Engineer: The target is large ribosomal subunit protein uL18 from Rhizobium leguminosarum bv. trifolii.

Target sequence: MASRKEALARRANRVRRHLKSVANGRPRLSVHRSSKNIYAQVIDDVAGKTLAAASTLDKDLRGSLKTGADTAAAALVGKLVAERASKAGVTDVVFDRGAFIYHGRIKALADAAREGGLTF

Starting minibinder: HDVIAEMSRESQLAMLRPDLHLARERRRAWIRSEREGRPREEREYARDEFEQALRDYFILYRQITQ

Computed backbone of the complex, before any changes:
């Protein structure tokens, strides 16, 4: 009982150390979605910079989309962010879906990002 | 090569606004978990998610405004 707070803090620290060891200095492909759109960013936490970003709101995609809310739109975002990451010199990333389930739009984005050249 | 700088201003802002919204959403979820007395592991997870979203927002914000 006396160390429950300490035990949780030690677990949180282990989780953070594990994520850092798995990342091994690699940028994060960070993904989130709303009811209408999906967003992806490649973030370098060491340098404190966003290296690439894409979303269903991009003008480069709006001519190709009927909606920002389906798996086809998510795949286009995944492909675009991978292309932009490649231009920034990044191919090897850690996938960060946050609290979102690896399914549907999130999975479609990830699959397309891999096909576009990202390794994770 | 700075791919963010090559994006249109509209695209940069279209990315920044959702980052802020996500951070605010995560903050609300964390505060709710504290108020409801959720298990400590859930509360700490919610806090970590908020802190990550907030950091991501500020990274992009500084990059766009400089």
């Amino acid at each position: 009982m006396a160390s429950r707070k300490e035990a949780l803090a030690r677990r949180a620290n282990r989780v953070r150390r594990h994520l850092k060891s798995v990342a091994n200095g690699r940028p994060r492909l960070s993904v989130h979605r709303s009811s209408k759109n999906i967003y992806a960013q490649v973030i370098d936490d060491v340098a404190g910079k966003t290296l690439a970003a894409a979303s269903t709101l991009d003008k480069d995609l709006r001519g190709s989309l009927k909606t920002g809310a389906d798996t086809a739109a998510a795949a286009l975002v995944g492909k675009l962010v991978a292309e932009r990451a490649s231009k920034a010199g990044v191919t090897d990333v850690v996938f960060d879906r946050g609290a979102f389930i690896y399914h549907g739009r999130i999975k479609a984005l990830a699959d397309a990002a891999r096909e576009g050249g990202l390794t994770f | 090569h700075d791919v963010i700088a090559e994006m249109s201003r509209e695209s940069q802002l279209a990315m920044l606004r959702p980052d802020l919204h996500l951070a605010r959403e995560r903050r609300r979820a964390w505060i709710r978990s504290e108020r409801e007395g959720r298990p400590r592991e859930e509360r700490e997870y919610a806090r970590d998610e908020f802190e990550q979203a907030l950091r991501d927002y500020f990274i992009l914000y500084r990059q766009i405004t400089q």

All structures and binding effects discussed here are inferred by computation, not measured.

The first step makes M15L and D19N in the binder's first helix. How does it fare?

Analyst: It is far superior to the start by the score and becomes the reference, the design that further mutations build on and are compared with. Leucine 15 keeps methionine's contacts with target Q41 and A53 but loses Y39, and binder I4 leaves target A52. Asparagine 19 hydrogen-bonds to target Q41, as aspartate does. A neutral amide may be easier to bury there than a charge, but the two mutations cannot be credited separately.

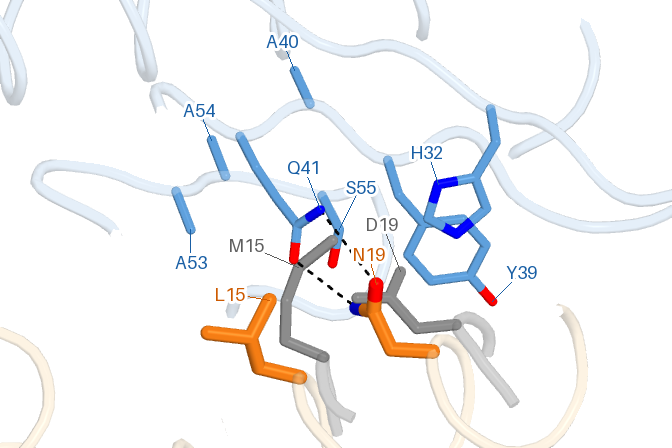
M15L and D19N near target Y39, Q41 and A53, with old side chains gray, new ones orange and target residues blue. Throughout, dashed lines are the polar contacts of just the one model drawn; some don't hold up in repeat predictions, and the text doesn't count them.

Engineer: What about A14P and L22P, in the same helix?

Analyst: By the score, that pair is far inferior. In the reference, binder A14 rests on target L57 and binder L22 on target H32; the variant has no reliably predicted placement. Proline lacks the backbone hydrogen that helical bonding needs, so two of them plausibly distort this helix.

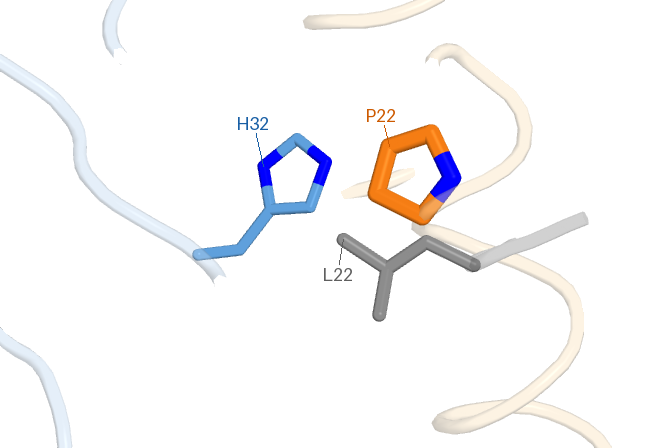
L22P beside target H32, with the variant overlaid on the earlier design's pose.

Engineer: And I4L in the opening loop, with R62P in the second helix?

Analyst: The result is far inferior by the score. Leucine 4 keeps the contact with target T50 and adds A52. Proline 62 gives up arginine's faint touch on target G48, and binder L15 loses target Q41. These mixed changes hardly explain so large a drop, though proline may disturb the helix's end.

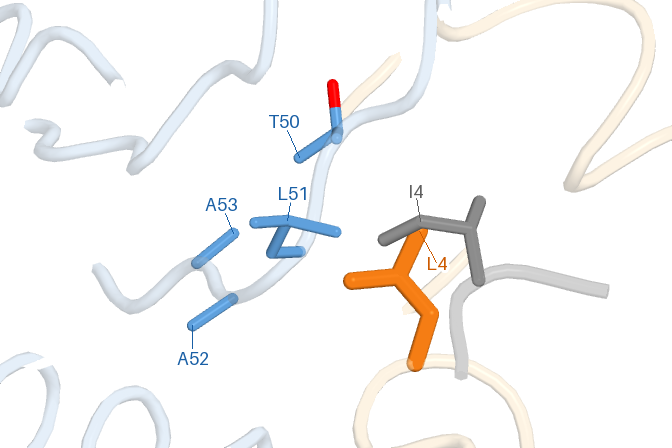
I4L alongside target T50, L51, A52 and A53.

Engineer: How do L15N and D48W do, one in each helix?

Analyst: The score rates them far inferior. Leucine 15 lies against target Q41 and A53, whereas asparagine sits on A53 and A54 and hydrogen-bonds to D58 and the backbone of A54 and S55. Binder position 48 goes from grazing target N13 to leaning on R16, and the pose shifts. More hydrogen bonds need not mean better predicted binding, perhaps because polar groups must shed water to form them.

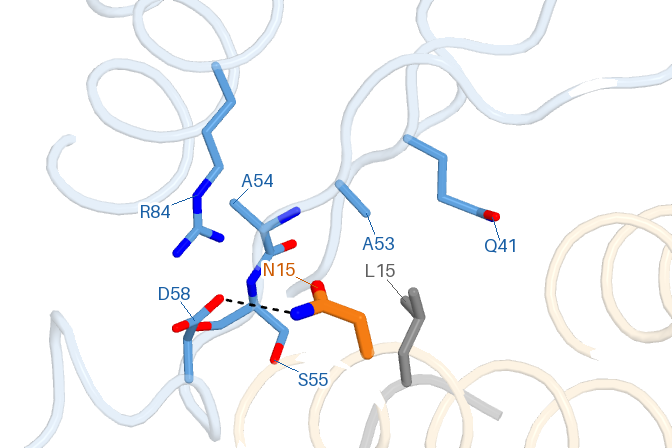
L15N among target Q41, A53, A54, S55 and D58.

Engineer: Suppose I4L is paired with L15A.

Analyst: That is far inferior by the score. With no dependable pose, neither the contact of binder position 4 with target T50 nor those of position 15 with target Q41 and A53 can be confirmed. Alanine may be too small to cover that patch, but I4L could share the blame.

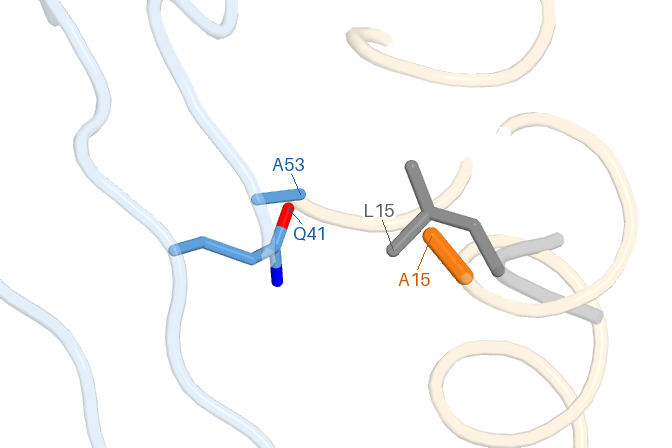
L15A next to target Q41 and A53.

Engineer: What does P18H do alone, in the first helix?

Analyst: It is superior by the score and joins M15L and D19N in the reference. Proline contacts target Y39, while histidine reaches both Y39 and H32. The pose shifts: binder H1 and V3 gain contacts around target K87, while binder A14, L15 and L60 lose target L57, A53 and T50, respectively. The gain belongs to this mutation, possibly because its ring suits two aromatic neighbors, or because removing proline relaxes the helix.

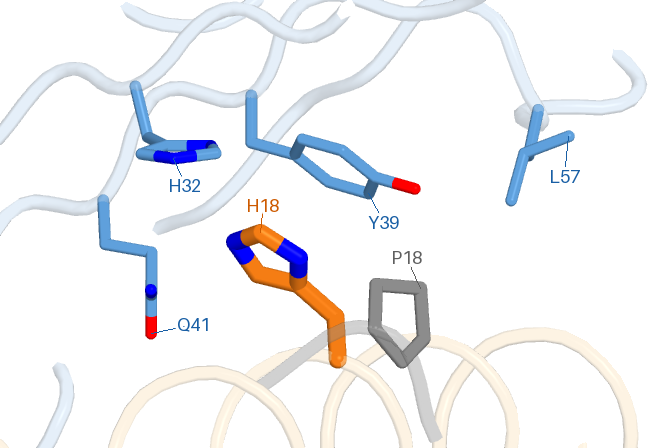
P18H with target H32, Y39, Q41 and L57.

Engineer: Next come L22V, R38M in the loop between the helices, and Q63I in the second helix.

Analyst: Together they are far inferior by the score. Valine 22 still meets target H32. Methionine 38 loses arginine's salt bridge to target E6 and only brushes K5. Isoleucine 63 lies against target K49 and T50 but cannot make glutamine's hydrogen bond to the T50 backbone. Either lost polar interaction could matter.

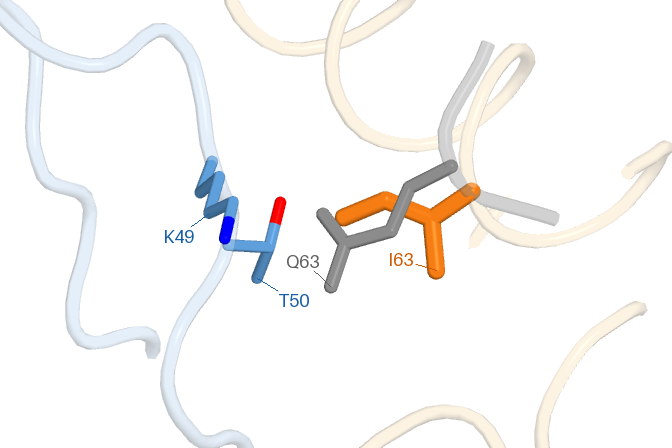
Q63I beside target K49 and T50.

Engineer: What happens with S11D, L15M and E25L, all in the first helix?

Analyst: This step is superior by the score, and all three carry forward. Serine 11 only grazes target D58; aspartate presses against it and hydrogen-bonds to the backbone of target K59, despite the neighboring negative charge. The restored methionine 15 spans target Y39, Q41, A53 and A54, where leucine reaches only Q41. Binder position 25 has no stable contact either way. Binder M7, S8 and P39 also gain target A53, K59 and E6, respectively. The new bond and broader packing are plausible contributors, though neither is isolated.

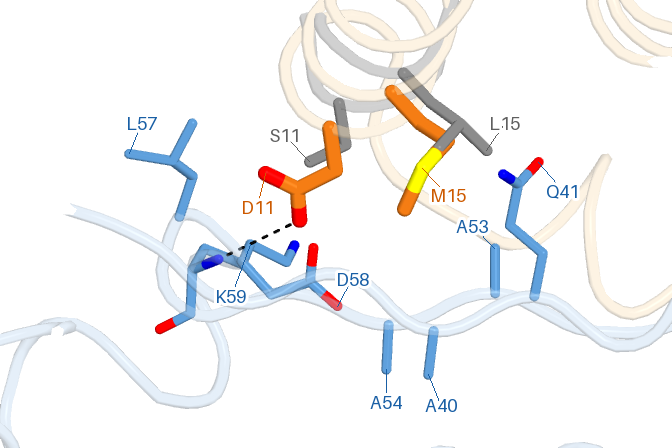
L15M and S11D near target Q41, A53, A54, D58 and K59.

Engineer: And R26N in the first helix, with R62Y in the second?

Analyst: They are about level by the score, so the reference stays. The binder's two arginines only skim target H32 and G48, respectively, and their replacements make no lasting contact. Both positions seem peripheral.

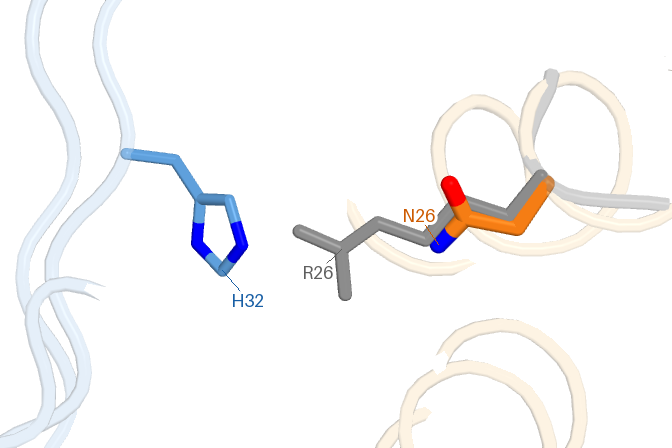
R26N near target H32.

Engineer: How about V3I, E10R and L60A?

Analyst: That combination is inferior by the score. Isoleucine 3 keeps valine's loop contacts with target R84, K87 and A88, and binder position 60 remains marginal near target T50. Arginine 10, however, replaces a salt bridge to target R62 with two positive charges side by side. Repulsion is a reasonable suspect, although binder M7, S8 and M15 also lose some packing.

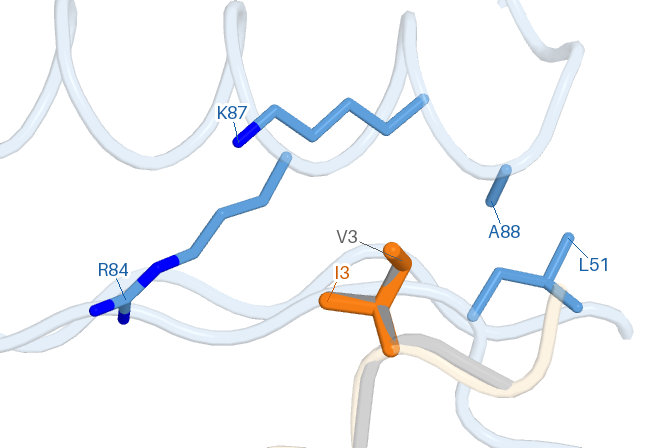
V3I among target L51, R84, K87 and A88.

Engineer: What if H18P and N19D restore those two starting residues?

Analyst: The variant comes out far inferior by the score. In the reference, binder H18 touches target H32 and Y39, and binder N19 bonds to target Q41; the variant cannot be placed with confidence. This agrees with the earlier gain from histidine, but leaves asparagine's own share uncertain.

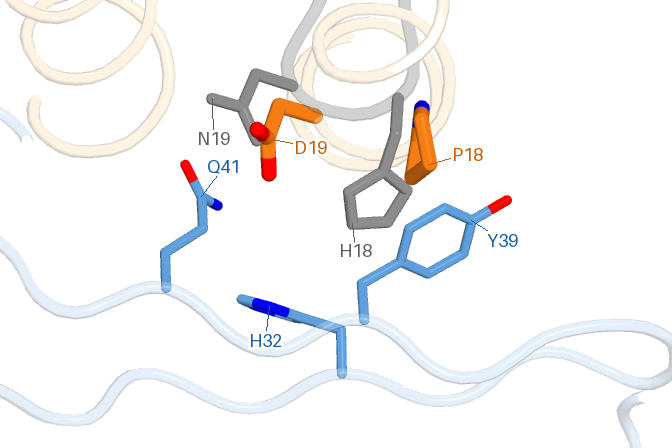
H18P and N19D near target H32, Y39 and Q41, with the variant overlaid on the earlier design's pose.

Engineer: The next step changes the second helix with E49R, Q52R and D56W.

Analyst: By the score it is far inferior. Binder E49 and D56 lose their salt bridges to target R16 and R28. Arginine 49 finds no steady partner, and tryptophan 56 keeps only target I43. Binder position 52 leaves target R28 for glancing contacts with V22, R26 and D45, in a different pose. Removing acids and adding arginines probably suits this basic patch poorly.

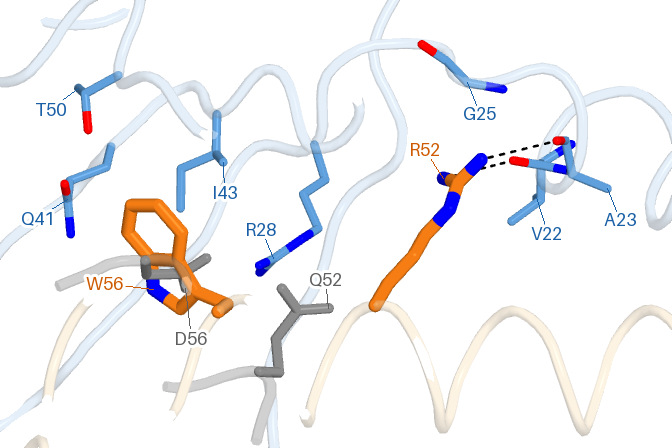
D56W and Q52R with target V22, R28 and I43.

Engineer: What comes of D11E, H18F and P39D?

Analyst: They are inferior by the score. Glutamate 11 preserves the contacts with target D58 and K59, and phenylalanine 18 those with target H32 and Y39. In the connecting loop, aspartate 39 trades proline's packing against target E6 for a nearby like charge, while binder S8 and E42 lose target K59 and A9. That repulsion may be the cost, but the other mutations are not cleared.

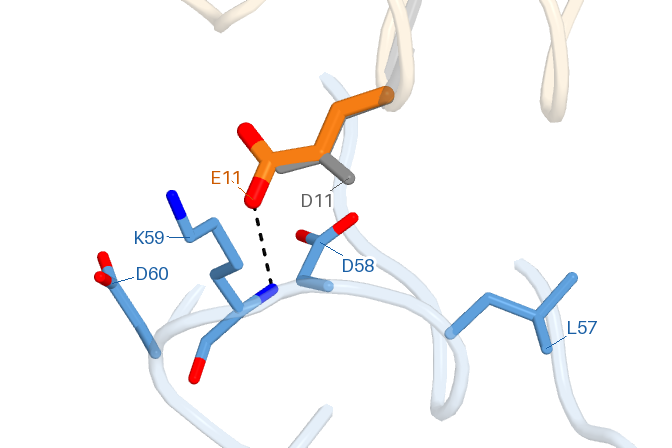
D11E alongside target L57, D58, K59 and D60.

Engineer: And E10L and D11L, with E42D in the second helix?

Analyst: The score marks this set as inferior. Leucine 10 forfeits the salt bridge to target R62. Leucine 11 still touches target D58 but loses the bond to the K59 backbone, and the shorter aspartate 42 no longer holds target A9. Binder S8 and P39 lose contacts too. Relieving the like-charge pairing at target D58 apparently does not make up for these losses.

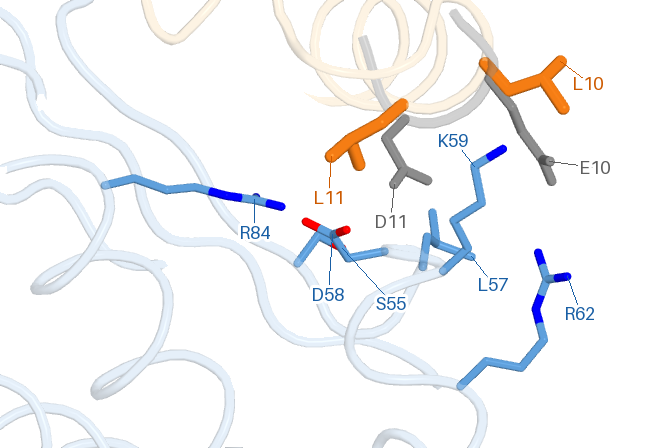
D11L and E10L near target D58, K59 and R62.

Engineer: How does L22Q fare by itself?

Analyst: It is roughly equal by the score and is not kept. Glutamine lies against target H32 as leucine does, although binder S8 and P39 slip off target K59 and E6. This position seems not to require a purely hydrophobic side chain.

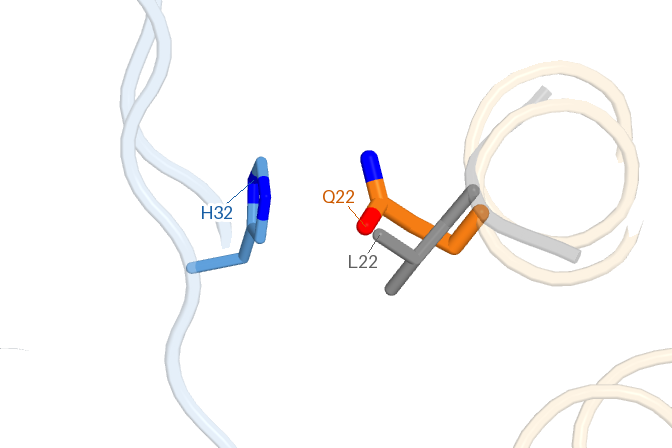
L22Q beside target H32.

Engineer: And Q63S alone?

Analyst: The design is essentially unchanged by the score, and the reference stands. Serine keeps the hydrogen bond to the backbone of target T50 without glutamine's packing. Binder I59 gains target I43, while binder H18 and E42 lose target H32 and A9. The bond may matter more than bulk here, which would fit the step containing Q63I.

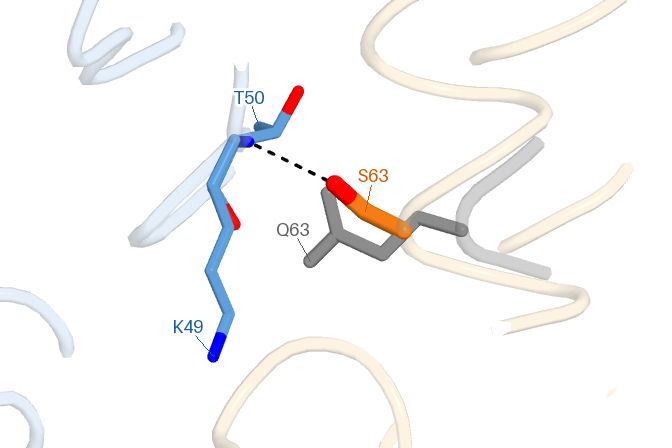
Q63S next to target K49 and T50.

Engineer: What does E42W do?

Analyst: It about ties the reference by the score and is not adopted. Glutamate 42 touches target A9, whereas tryptophan makes no consistent contact. That small contact appears dispensable, and the large ring brings no evident benefit.

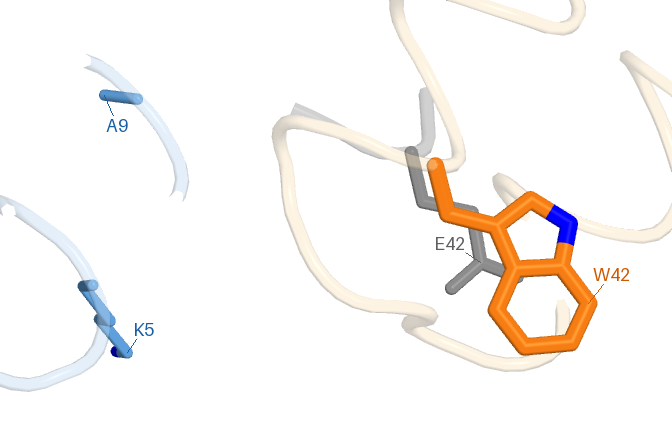
E42W near target K5 and A9.

Engineer: Which design is best overall?

Analyst: The reference from the eighth step, which is far superior to the start by the score and has a confidently predicted interface. It carries S11D, P18H, D19N and E25L, with methionine back at position 15.

Final sequence: HDVIAEMSREDQLAMLRHNLHLARLRRRAWIRSEREGRPREEREYARDEFEQALRDYFILYRQITQ

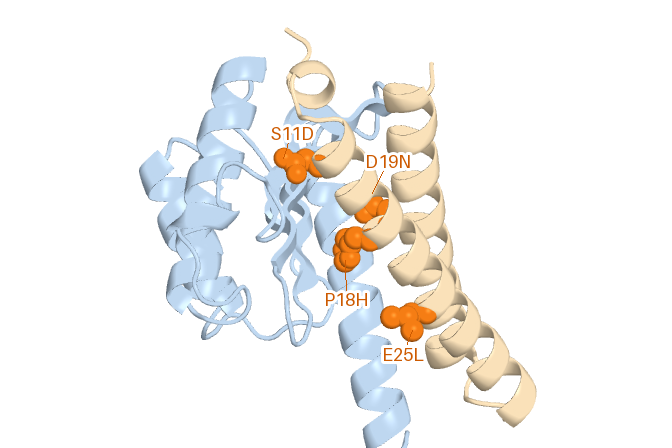
The whole final complex, with the target pale blue, the binder pale orange and side chains that differ from the start as orange spheres.

Engineer: So what does this target want from a binder?

Analyst: The predictions favor a first helix that covers the target's strands. That means a long nonpolar side chain at binder position 15, near target Q41 and A53; histidine at 18, against target H32 and Y39; and probably a neutral amide at 19, bonding to target Q41. Only the histidine's benefit is shown by a single mutation. Nearby, they favor an acid at binder position 10 for target R62 and a hydrogen-bond acceptor at 11 for the backbone of target K59.

On the second helix, they favor acids at binder positions 49 and 56, facing target R16 and R28, and a side chain at 63 that can bond to the backbone of target T50. In the opening loop, nonpolar binder V3 rests on target R84, K87 and A88, and binder I4 on target T50 and A52. Binder positions 22, 26, 42 and 62 tolerate some change.

The predictions disfavor designs that put proline into the helices, place alanine or asparagine at binder position 15, or give up salt bridges for nonpolar or like-charged residues. Those warnings come from combined mutations, so each residue's part remains an inference.